Substitutions in a nanobody against a Pantoea toxin

The target was a toxin from Pantoea, possibly a single domain of the full protein. Its binding site combined a helical face bearing acidic side chains, a hydrophobic patch on the strands, and a loop near the C-terminus.

Target sequence: MTLKISQEAQEDIHDIRRYTAKNWGKAKAIEYILQLQLTMKTLEKSPQLGIERDEIRAGARSFPCGRHIIFYRALADGIVVTAVLGQLQDPKRHL

Starting nanobody: QVQLQESGGGSVQAGGSLTLSCAASGYIDSIRAYGWFRQAPGKENEGVAAIVRRIDFTTYADSVKGRFTISRDNAKDTVYLRMNSLKPEDTAIYYCASARRGTMYPGGFDYWGQGTQVTVSS

A model of the two together, with the target as the first chain:
């Protein structure tokens, strides 16, 4: 089983941690990053759970987690996470 | 640095349409996402629509889905917001913003335009 996270997605996760810690404190940031990581692990085991996003790029899939959307594609045995993008709702009000 | 300039605001009656434009200049290769935000008097800044540059993923606030369309002109470095079926509650100053990262809430956008007024009368 392989869970790869692209450089761009790693930067996304770092930014999410920083923003969450700044606005809701370190404990909430740790909790939220764990939620993202656990979701990525679930997708690694079951890549078909995400919505097909072939209109973006062939083989792309997306799956919501909290106030973010995880973008990934399937590998032979696992996934590569390509982006973790925020939704437009202000996370200060909804995390 | 990135500079953003909005245009296309104005007054329209309910049910009408407007298209906003946002011209980007400067270090535009650094831009990962463009967003449209709005702020009515006495209210919070609200995300309206965003587009991720390279993958053209679009997202919308629930209040505007089906009525508003964000799009991008690759050749002109311009982002558009086509607004149809306008309602009085859409009245606000609309801001174009850009982000170097995939964070699409207001705190994640690095550069902002000056805003353009949209007024929808009943």
């Amino acid at each position: 089983m392989t869970l790869k996270i692209s450089q761009e997605a790693q930067e996304d996760i770092h930014d999410i941690r920083r923003y969450t810690a700044k606005n809701w404190g370190k404990a909430k940031a740790i909790e939220y990053i764990l939620q993202l990581q656990l979701t990525m692990k679930t997708l690694e085991k079951s890549p078909q759970l995400g919505i097909e996003r072939d209109e973006i790029r062939a083989g792309a899939r997306s799956f919501p987690c909290g106030r973010h959307i995880i973008f990934y594609r399937a590998l032979a045995d696992g996934i590569v996470v390509t982006a973790v993008l925020g939704q437009l709702q202000d996370p200060k009000r909804h995390l | 640095q990135v500079q953003l300039q909005e245009s296309g605001g104005g007054s329209v009656q309910a049910g009408g349409s407007l298209t906003l434009s946002c011209a980007a200049s400067g270090y535009i290769d650094s831009i990962r996402a463009y967003g449209w935000f709005r702020q009515a008097p006495g209210k919070e800044n609200e995300g309206v629509a965003a587009i991720v540059r390279r993958i053209d993923f679009t997202t919308y606030a629930d209040s505007v889905k089906g009525r508003f369309t964000i799009s991008r002109d690759n050749a002109k470095d311009t982002v558009y917001l086509r607004m149809n079926s306008l309602k009085p509650e859409d009245t606000a100053i609309y801001y174009c913003a850009s982000a170097r990262r995939g964070t699409m809430y207001p705190g994640g956008f690095d550069y902002w335009g000056q805003g353009t007024q949209v007024t929808v009368s009943s």

Every structure and binding effect described here was computed, not measured. Numbering runs sequentially along each chain, with no antibody scheme, and all substitutions were in the nanobody.

The first mutant carried M104->L in CDR3, where methionine lay against target L85 and G86. The prediction was a better binder. Leucine kept only the G86 contact, so the contacts did not explain the gain, though a less flexible side chain may have cost less to immobilize. L104 was carried forward.

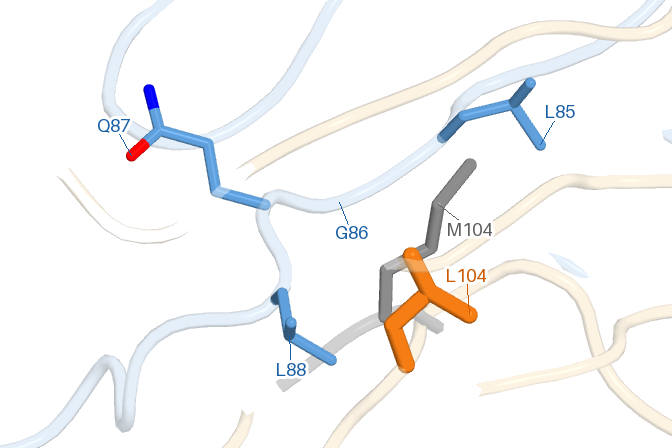
M104->L beside target L85, G86, Q87 and L88, with the old side chain gray, the new one orange and the target blue. Each close-up shows one of several predicted models, with close polar atoms joined by dashes; the discussion ignores those that don't recur across predictions.

I55->G removed a CDR2 side chain that touched target I56, F71 and L85. Taken on its own, it appeared to strongly disfavor predicted binding. No reliable bound arrangement emerged, probably because glycine left this hydrophobic patch uncovered.

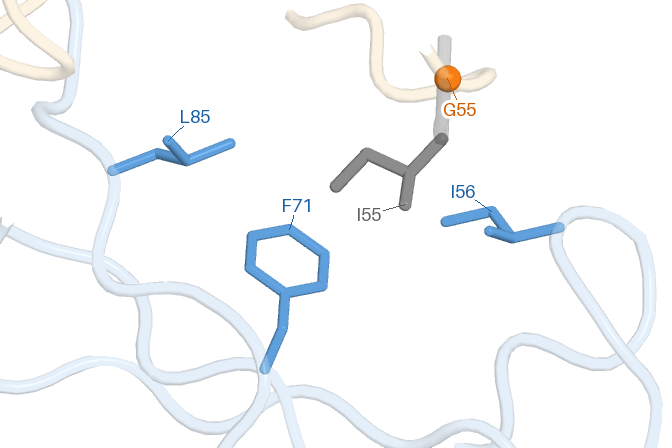
I55->G beside target I56, F71 and L85.

R32->M and L104->I came together. In CDR1, R32 had formed salt bridges with target E8 and D12, while L104 rested on target G86. The short version: binding was predicted to be far worse. The mutant could not be placed with confidence. Either the lost charge or isoleucine's branching near the backbone could have been responsible.

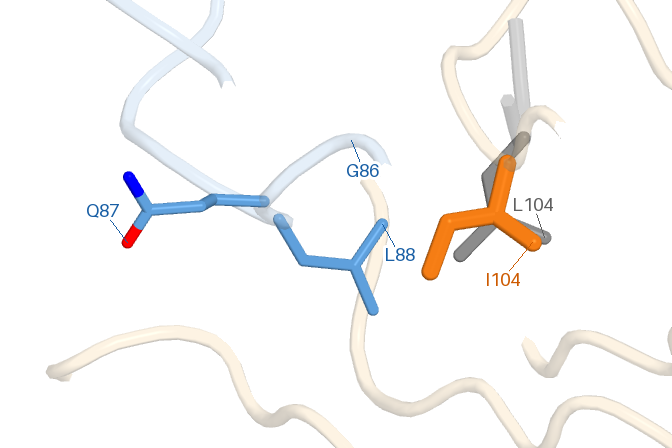
L104->I beside target G86, Q87 and L88.

The next mutant combined A50->I, T59->N and Y105->H. In CDR2, A50 had grazed target L88 and T59 had leaned on it, while Y105 in CDR3 lay against target Y19. The set seemed to diminish predicted affinity sharply. Its placement was uncertain, leaving crowding near L88 and poorer hydrophobic cover as possible causes.

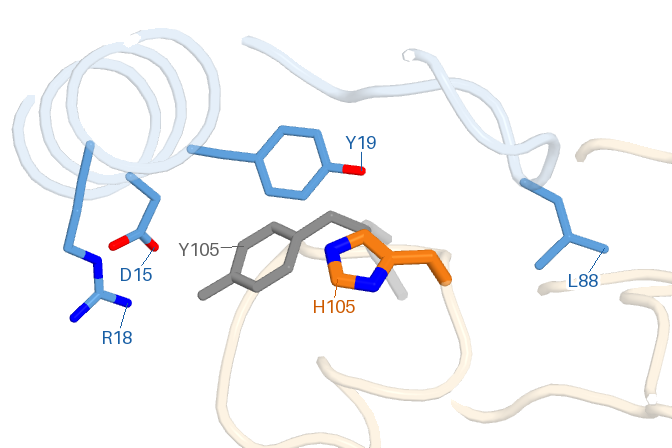
Y105->H, laid onto the earlier design's pose, beside target D15, R18, Y19 and L88.

G102->Y, Y105->F and P106->L all changed CDR3. G102 had brushed target D12, L85 and G86, Y105 had touched target Y19, and P106 target D90. The predicted effect was weaker binding. Y102 and F105 kept similar contacts, but L106 only skimmed target L88, and nanobody R32 lost target E8. Removing proline may have loosened the loop.

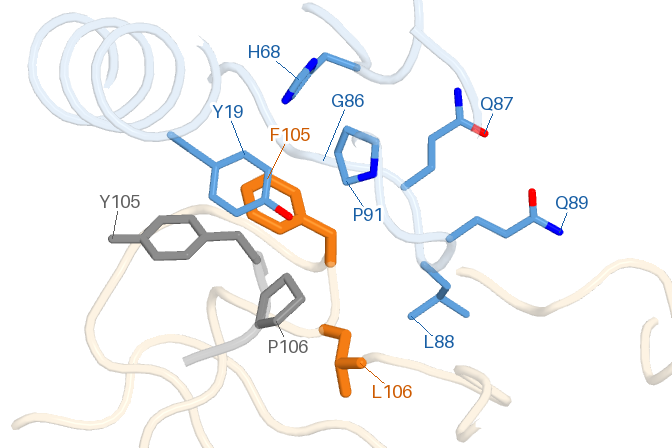
Y105->F and P106->L near target Y19, L88 and P91.

F57->Y was paired with R101->S. F57 in CDR2 had covered target I69, F71 and L85, and R101 in CDR3 had formed a salt bridge with target D15. The pair was worth a look, because it improved predicted binding. Tyrosine kept the packing and added a hydrogen bond to the target's G86 backbone, while serine hydrogen-bonded to D15. The nanobody shifted: its R32 lost the acidic partners, its R54 paired with target D12, and its Y105 reached target T20 and H68. Adding a polar anchor without sacrificing the ring plausibly helped, though neither substitution was isolated. Both joined L104 in the best design so far.

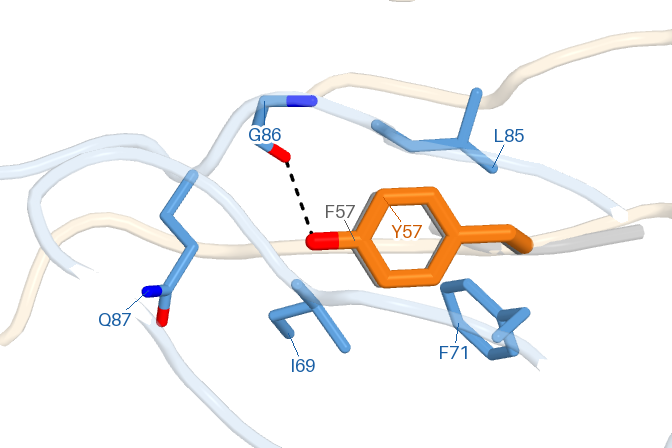
F57->Y beside target I69, F71, L85 and G86.

T59->P and G102->F followed. T59 had touched target Q87 and L88, hydrogen-bonding to the latter's backbone, and G102 shared a backbone hydrogen bond with target G86. The computed result was a worse binder. F102 kept its bond and reached target L85, but nanobody V52 lost L85 and S101 lost its bond to target D15. Proline gave up the L88 bond, and the new ring may have displaced its neighbors.

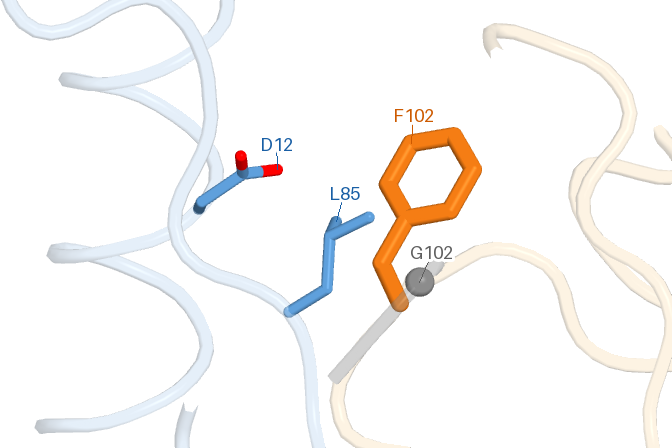
G102->F beside target D12 and L85.

Y57->L and S101->R replaced the ring covering target I69, F71 and L85 and the serine bonded to target D15. Taken together, they appeared to heavily disfavor modelled binding. No dependable complex emerged. Since arginine had been tolerated at 101 earlier, losing the ring and its bond to target G86 was the likelier cause.

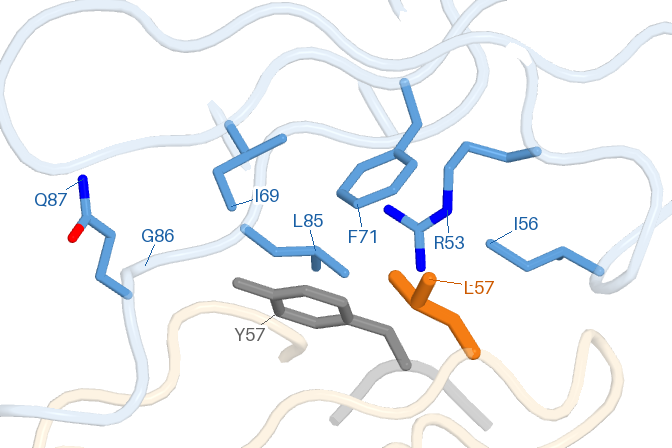
Y57->L beside target I69, F71, L85 and G86.

Another mutant carried V52->A, Y105->R and G107->D. V52 in CDR2 had touched target L85. Y105 had contacted target I16, Y19, T20, W24 and H68, and the G107 backbone had bonded to target Y19. The short version: worse predicted binding. In a shifted pose, R105 and D107 both hydrogen-bonded to Y19, and D107 also to target N23. Alanine hardly reached L85, so thinner hydrophobic packing may have outweighed the new bonds.

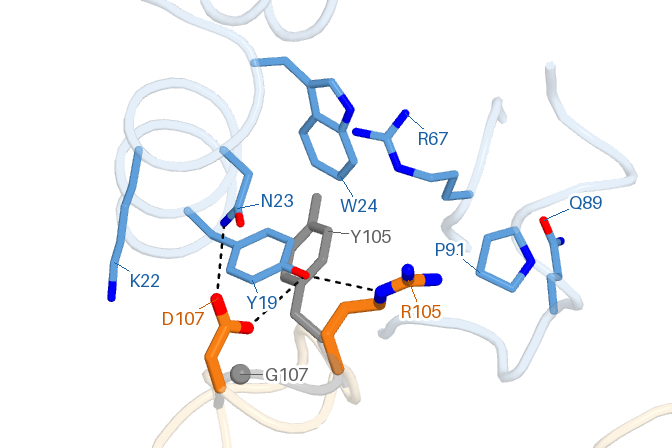
Y105->R and G107->D near target Y19, N23 and W24.

T103->I came with Y105->F. T103 in CDR3 had rested on target D12 and I16, and Y105 had lain along the helix, bonded to target T20. The pair seemed to diminish computed affinity. I103 moved to target D15 and Y19, while F105 touched target Y19, R67, Q87 and P91. The T20 bond and nanobody S101's bond to D15 both disappeared, perhaps without adequate polar replacement.

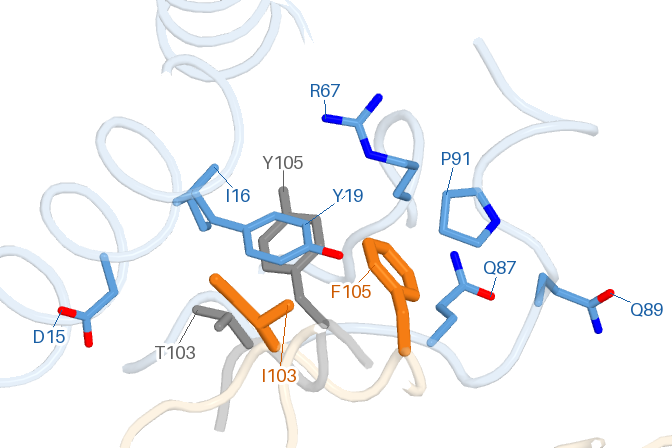
Y105->F and T103->I near target D15, Y19, R67 and P91.

V52->Y and Y57->T changed two residues touching target L85, with Y57 also contacting target I69, F71 and G86. The expected effect was much weaker binding. The modelling found no convincing placement. Tyrosine may have been too bulky at 52, or threonine too small to cover the patch from 57.

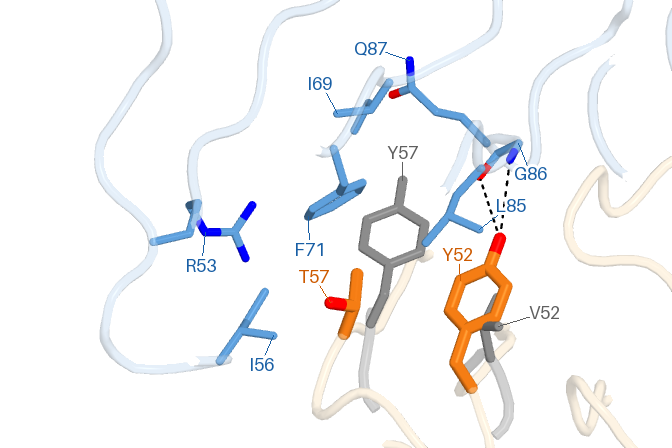
Y57->T and V52->Y near target I69, F71 and L85.

R54->S and L104->G shortened two side chains. R54 in CDR2 had touched target E8 and paired with target D12, and L104 had rested on target G86. The pair deserved a look, because it badly impaired predicted binding. Serine made no lasting contact, and glycine only grazed target G86 and L88. The pose shifted, and although nanobody R32 picked up D12, hydrogen bonds from Y57 and Y105 vanished. Both long side chains may have steadied the orientation.

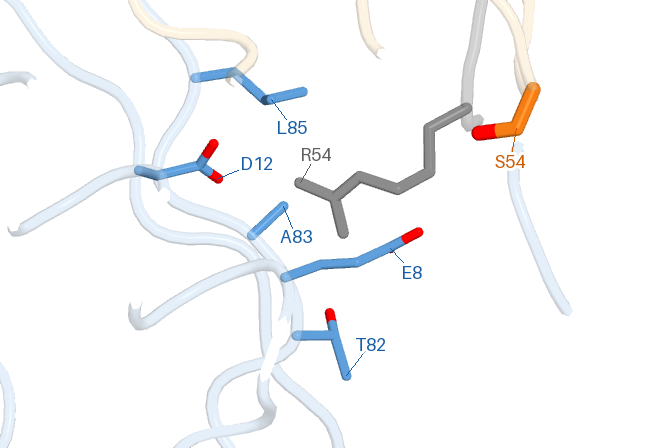
R54->S beside target E8, D12 and L85.

T103->I, Y105->R and G107->D were then combined. T103 had touched target D12 and I16, Y105 the target surface around Y19, and G107 that same tyrosine. The prediction was a better binder. With the pose shifted, all three new side chains lay against Y19. I103 also covered I16, D107 hydrogen-bonded to Y19, and R105 formed a salt bridge with target D90. Nanobody R32 took over D12 from R54. The earlier mutant with R105 and D107 had differed only in having A52 and T103, suggesting that this pair needed hydrophobic support from V52, I103 or both. All three substitutions were carried forward.

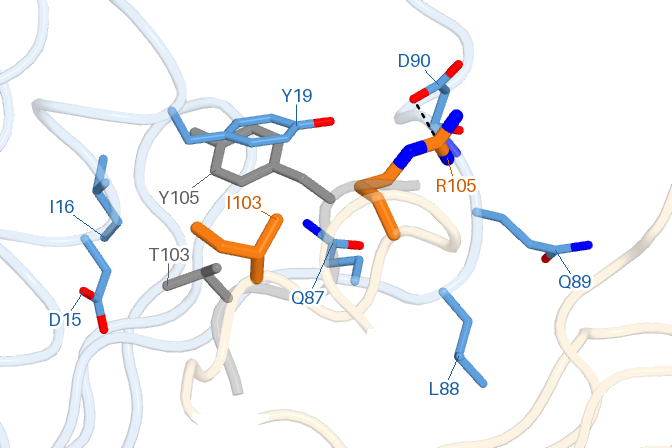
Y105->R and T103->I near target I16, Y19 and D90.

G108->A added a methyl group at a CDR3 position with no persistent target contact. On its own, it appeared binding-neutral in the predictions. Alanine reached target Y19, and nanobody R54 traded its salt bridge from target E8 to D12, apparently an even exchange. G108 stayed.

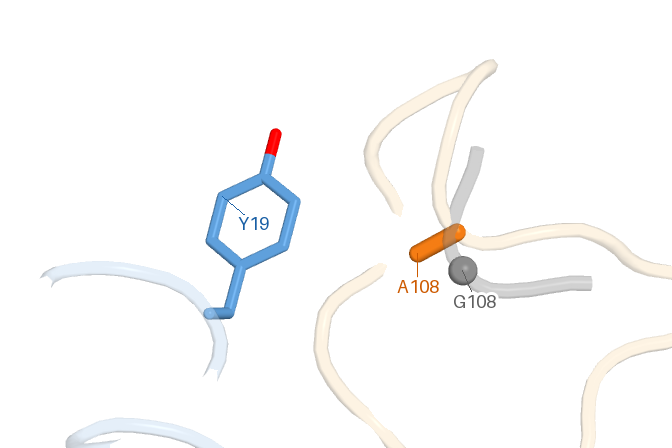
G108->A beside target Y19.

R32->K, V52->A and D56->G came next. R32 had bridged target E8 and D12, V52 had touched target L85, and nanobody D56 had skimmed target I56. In short, much worse binding was expected. Lysine held only D12, alanine scarcely met L85, and glycine made no stable contact. Arginine's broad charged group probably suited the paired acids better, though the lost packing could also have mattered.

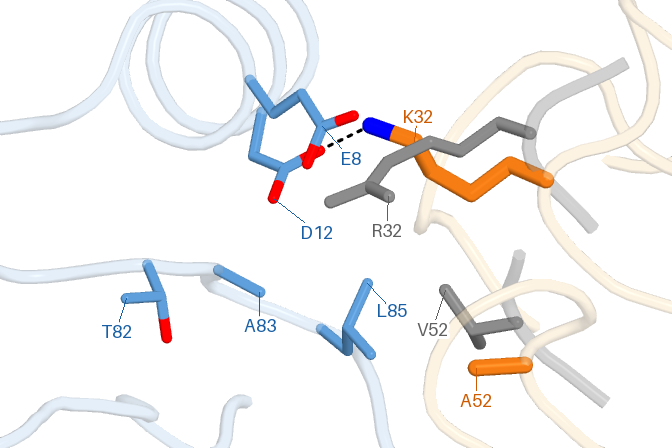
R32->K and V52->A near target E8, D12 and L85.

R32->Q, L104->D and R105->L replaced residues that had engaged target E8 and D12, target G86, and target Y19 and D90, respectively. They seemed to diminish modelled affinity greatly. Glutamine made no steady contact, and in a shifted pose D104 faced Y19 while L105 faced G86. Removing positive charges and adding a negative one probably suited this acidic site poorly.

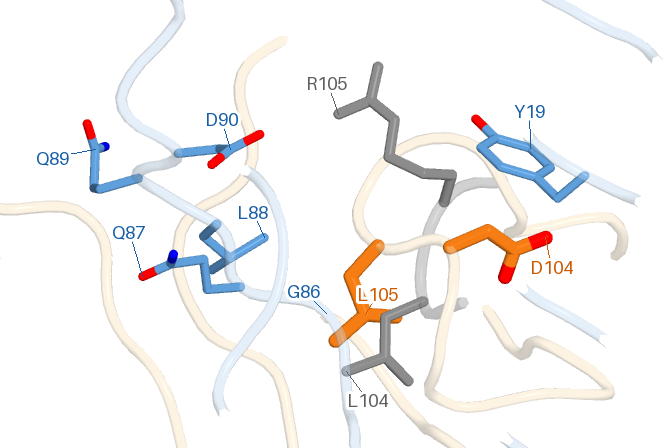
R105->L and L104->D near target Y19, G86 and D90.

R54->K, S101->Y and L104->Y altered contacts with target E8, D15 and G86, respectively. The computed effect was far weaker binding. No trustworthy arrangement was found, so the cause stayed unclear, although the added rings may have crowded CDR3.

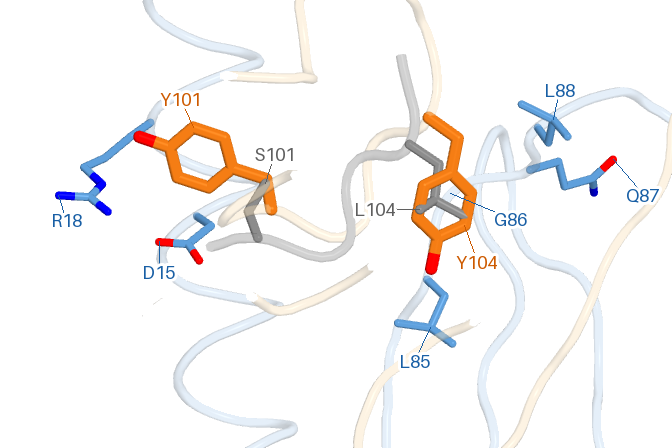
L104->Y and S101->Y near target D15, G86 and L88.

I55->F, L104->M and R105->I changed residues touching target F71, target G86, and target Y19 and D90, respectively. The mutant merited a look, because it impaired predicted binding. F55 spread over target I56, F71 and L85, M104 added target Q87 and L88, and I105 touched target Y19 and P91. The D90 salt bridge was lost, as was nanobody R54's to target E8, and broader packing apparently did not compensate.

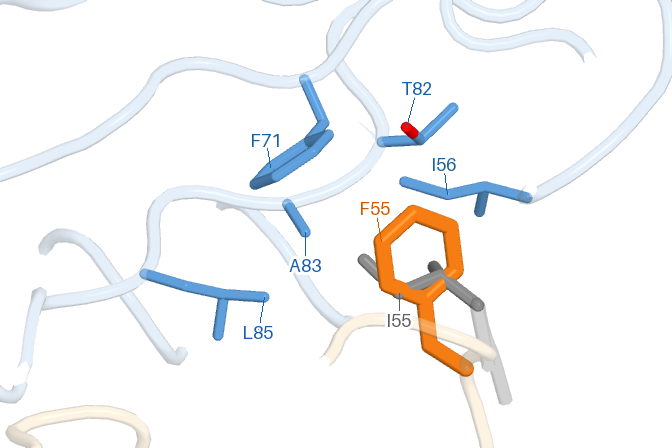
I55->F beside target I56, F71 and L85.

The best design overall carried F57->Y, R101->S, T103->I, M104->L, Y105->R and G107->D. It was predicted to bind far better than the starting nanobody, with a confidently modelled interface.

Final nanobody: QVQLQESGGGSVQAGGSLTLSCAASGYIDSIRAYGWFRQAPGKENEGVAAIVRRIDYTTYADSVKGRFTISRDNAKDTVYLRMNSLKPEDTAIYYCASARSGILRPDGFDYWGQGTQVTVSS

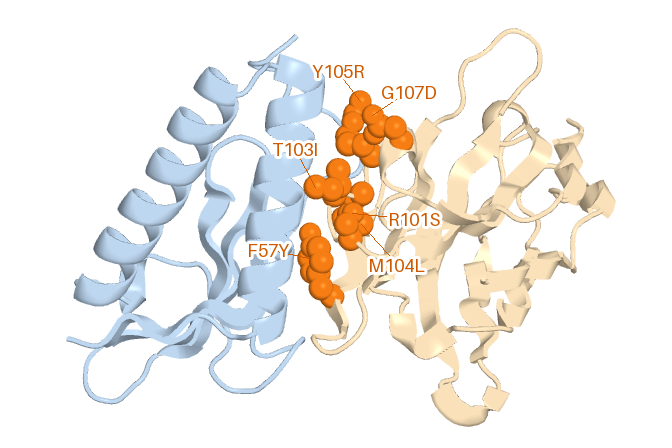
The final complex, with the target pale blue, the nanobody pale orange and the changed side chains as orange spheres.

The predictions favored hydrophobic cover over target I56, F71 and L85, supplied by nanobody V52, I55 and an aromatic ring at 57. They favored arginines at nanobody 32 and 54 facing target E8 and D12. Along the target's loop, they favored nanobody T59 on L88, and G102 and L104 against G86. Around target Y19, the preferred combination was hydrophobic I103, hydrogen-bonding D107 and an R105 that also reached target D90, with a small S101 beside target D15.

The predictions argued against shrinking the hydrophobic CDR2 residues, replacing the arginines at 32 and 54, or putting rings at 102 and 104. Most of that evidence came from combined substitutions, and only the preferences for leucine over methionine at 104 and isoleucine over glycine at 55 were shown in isolation.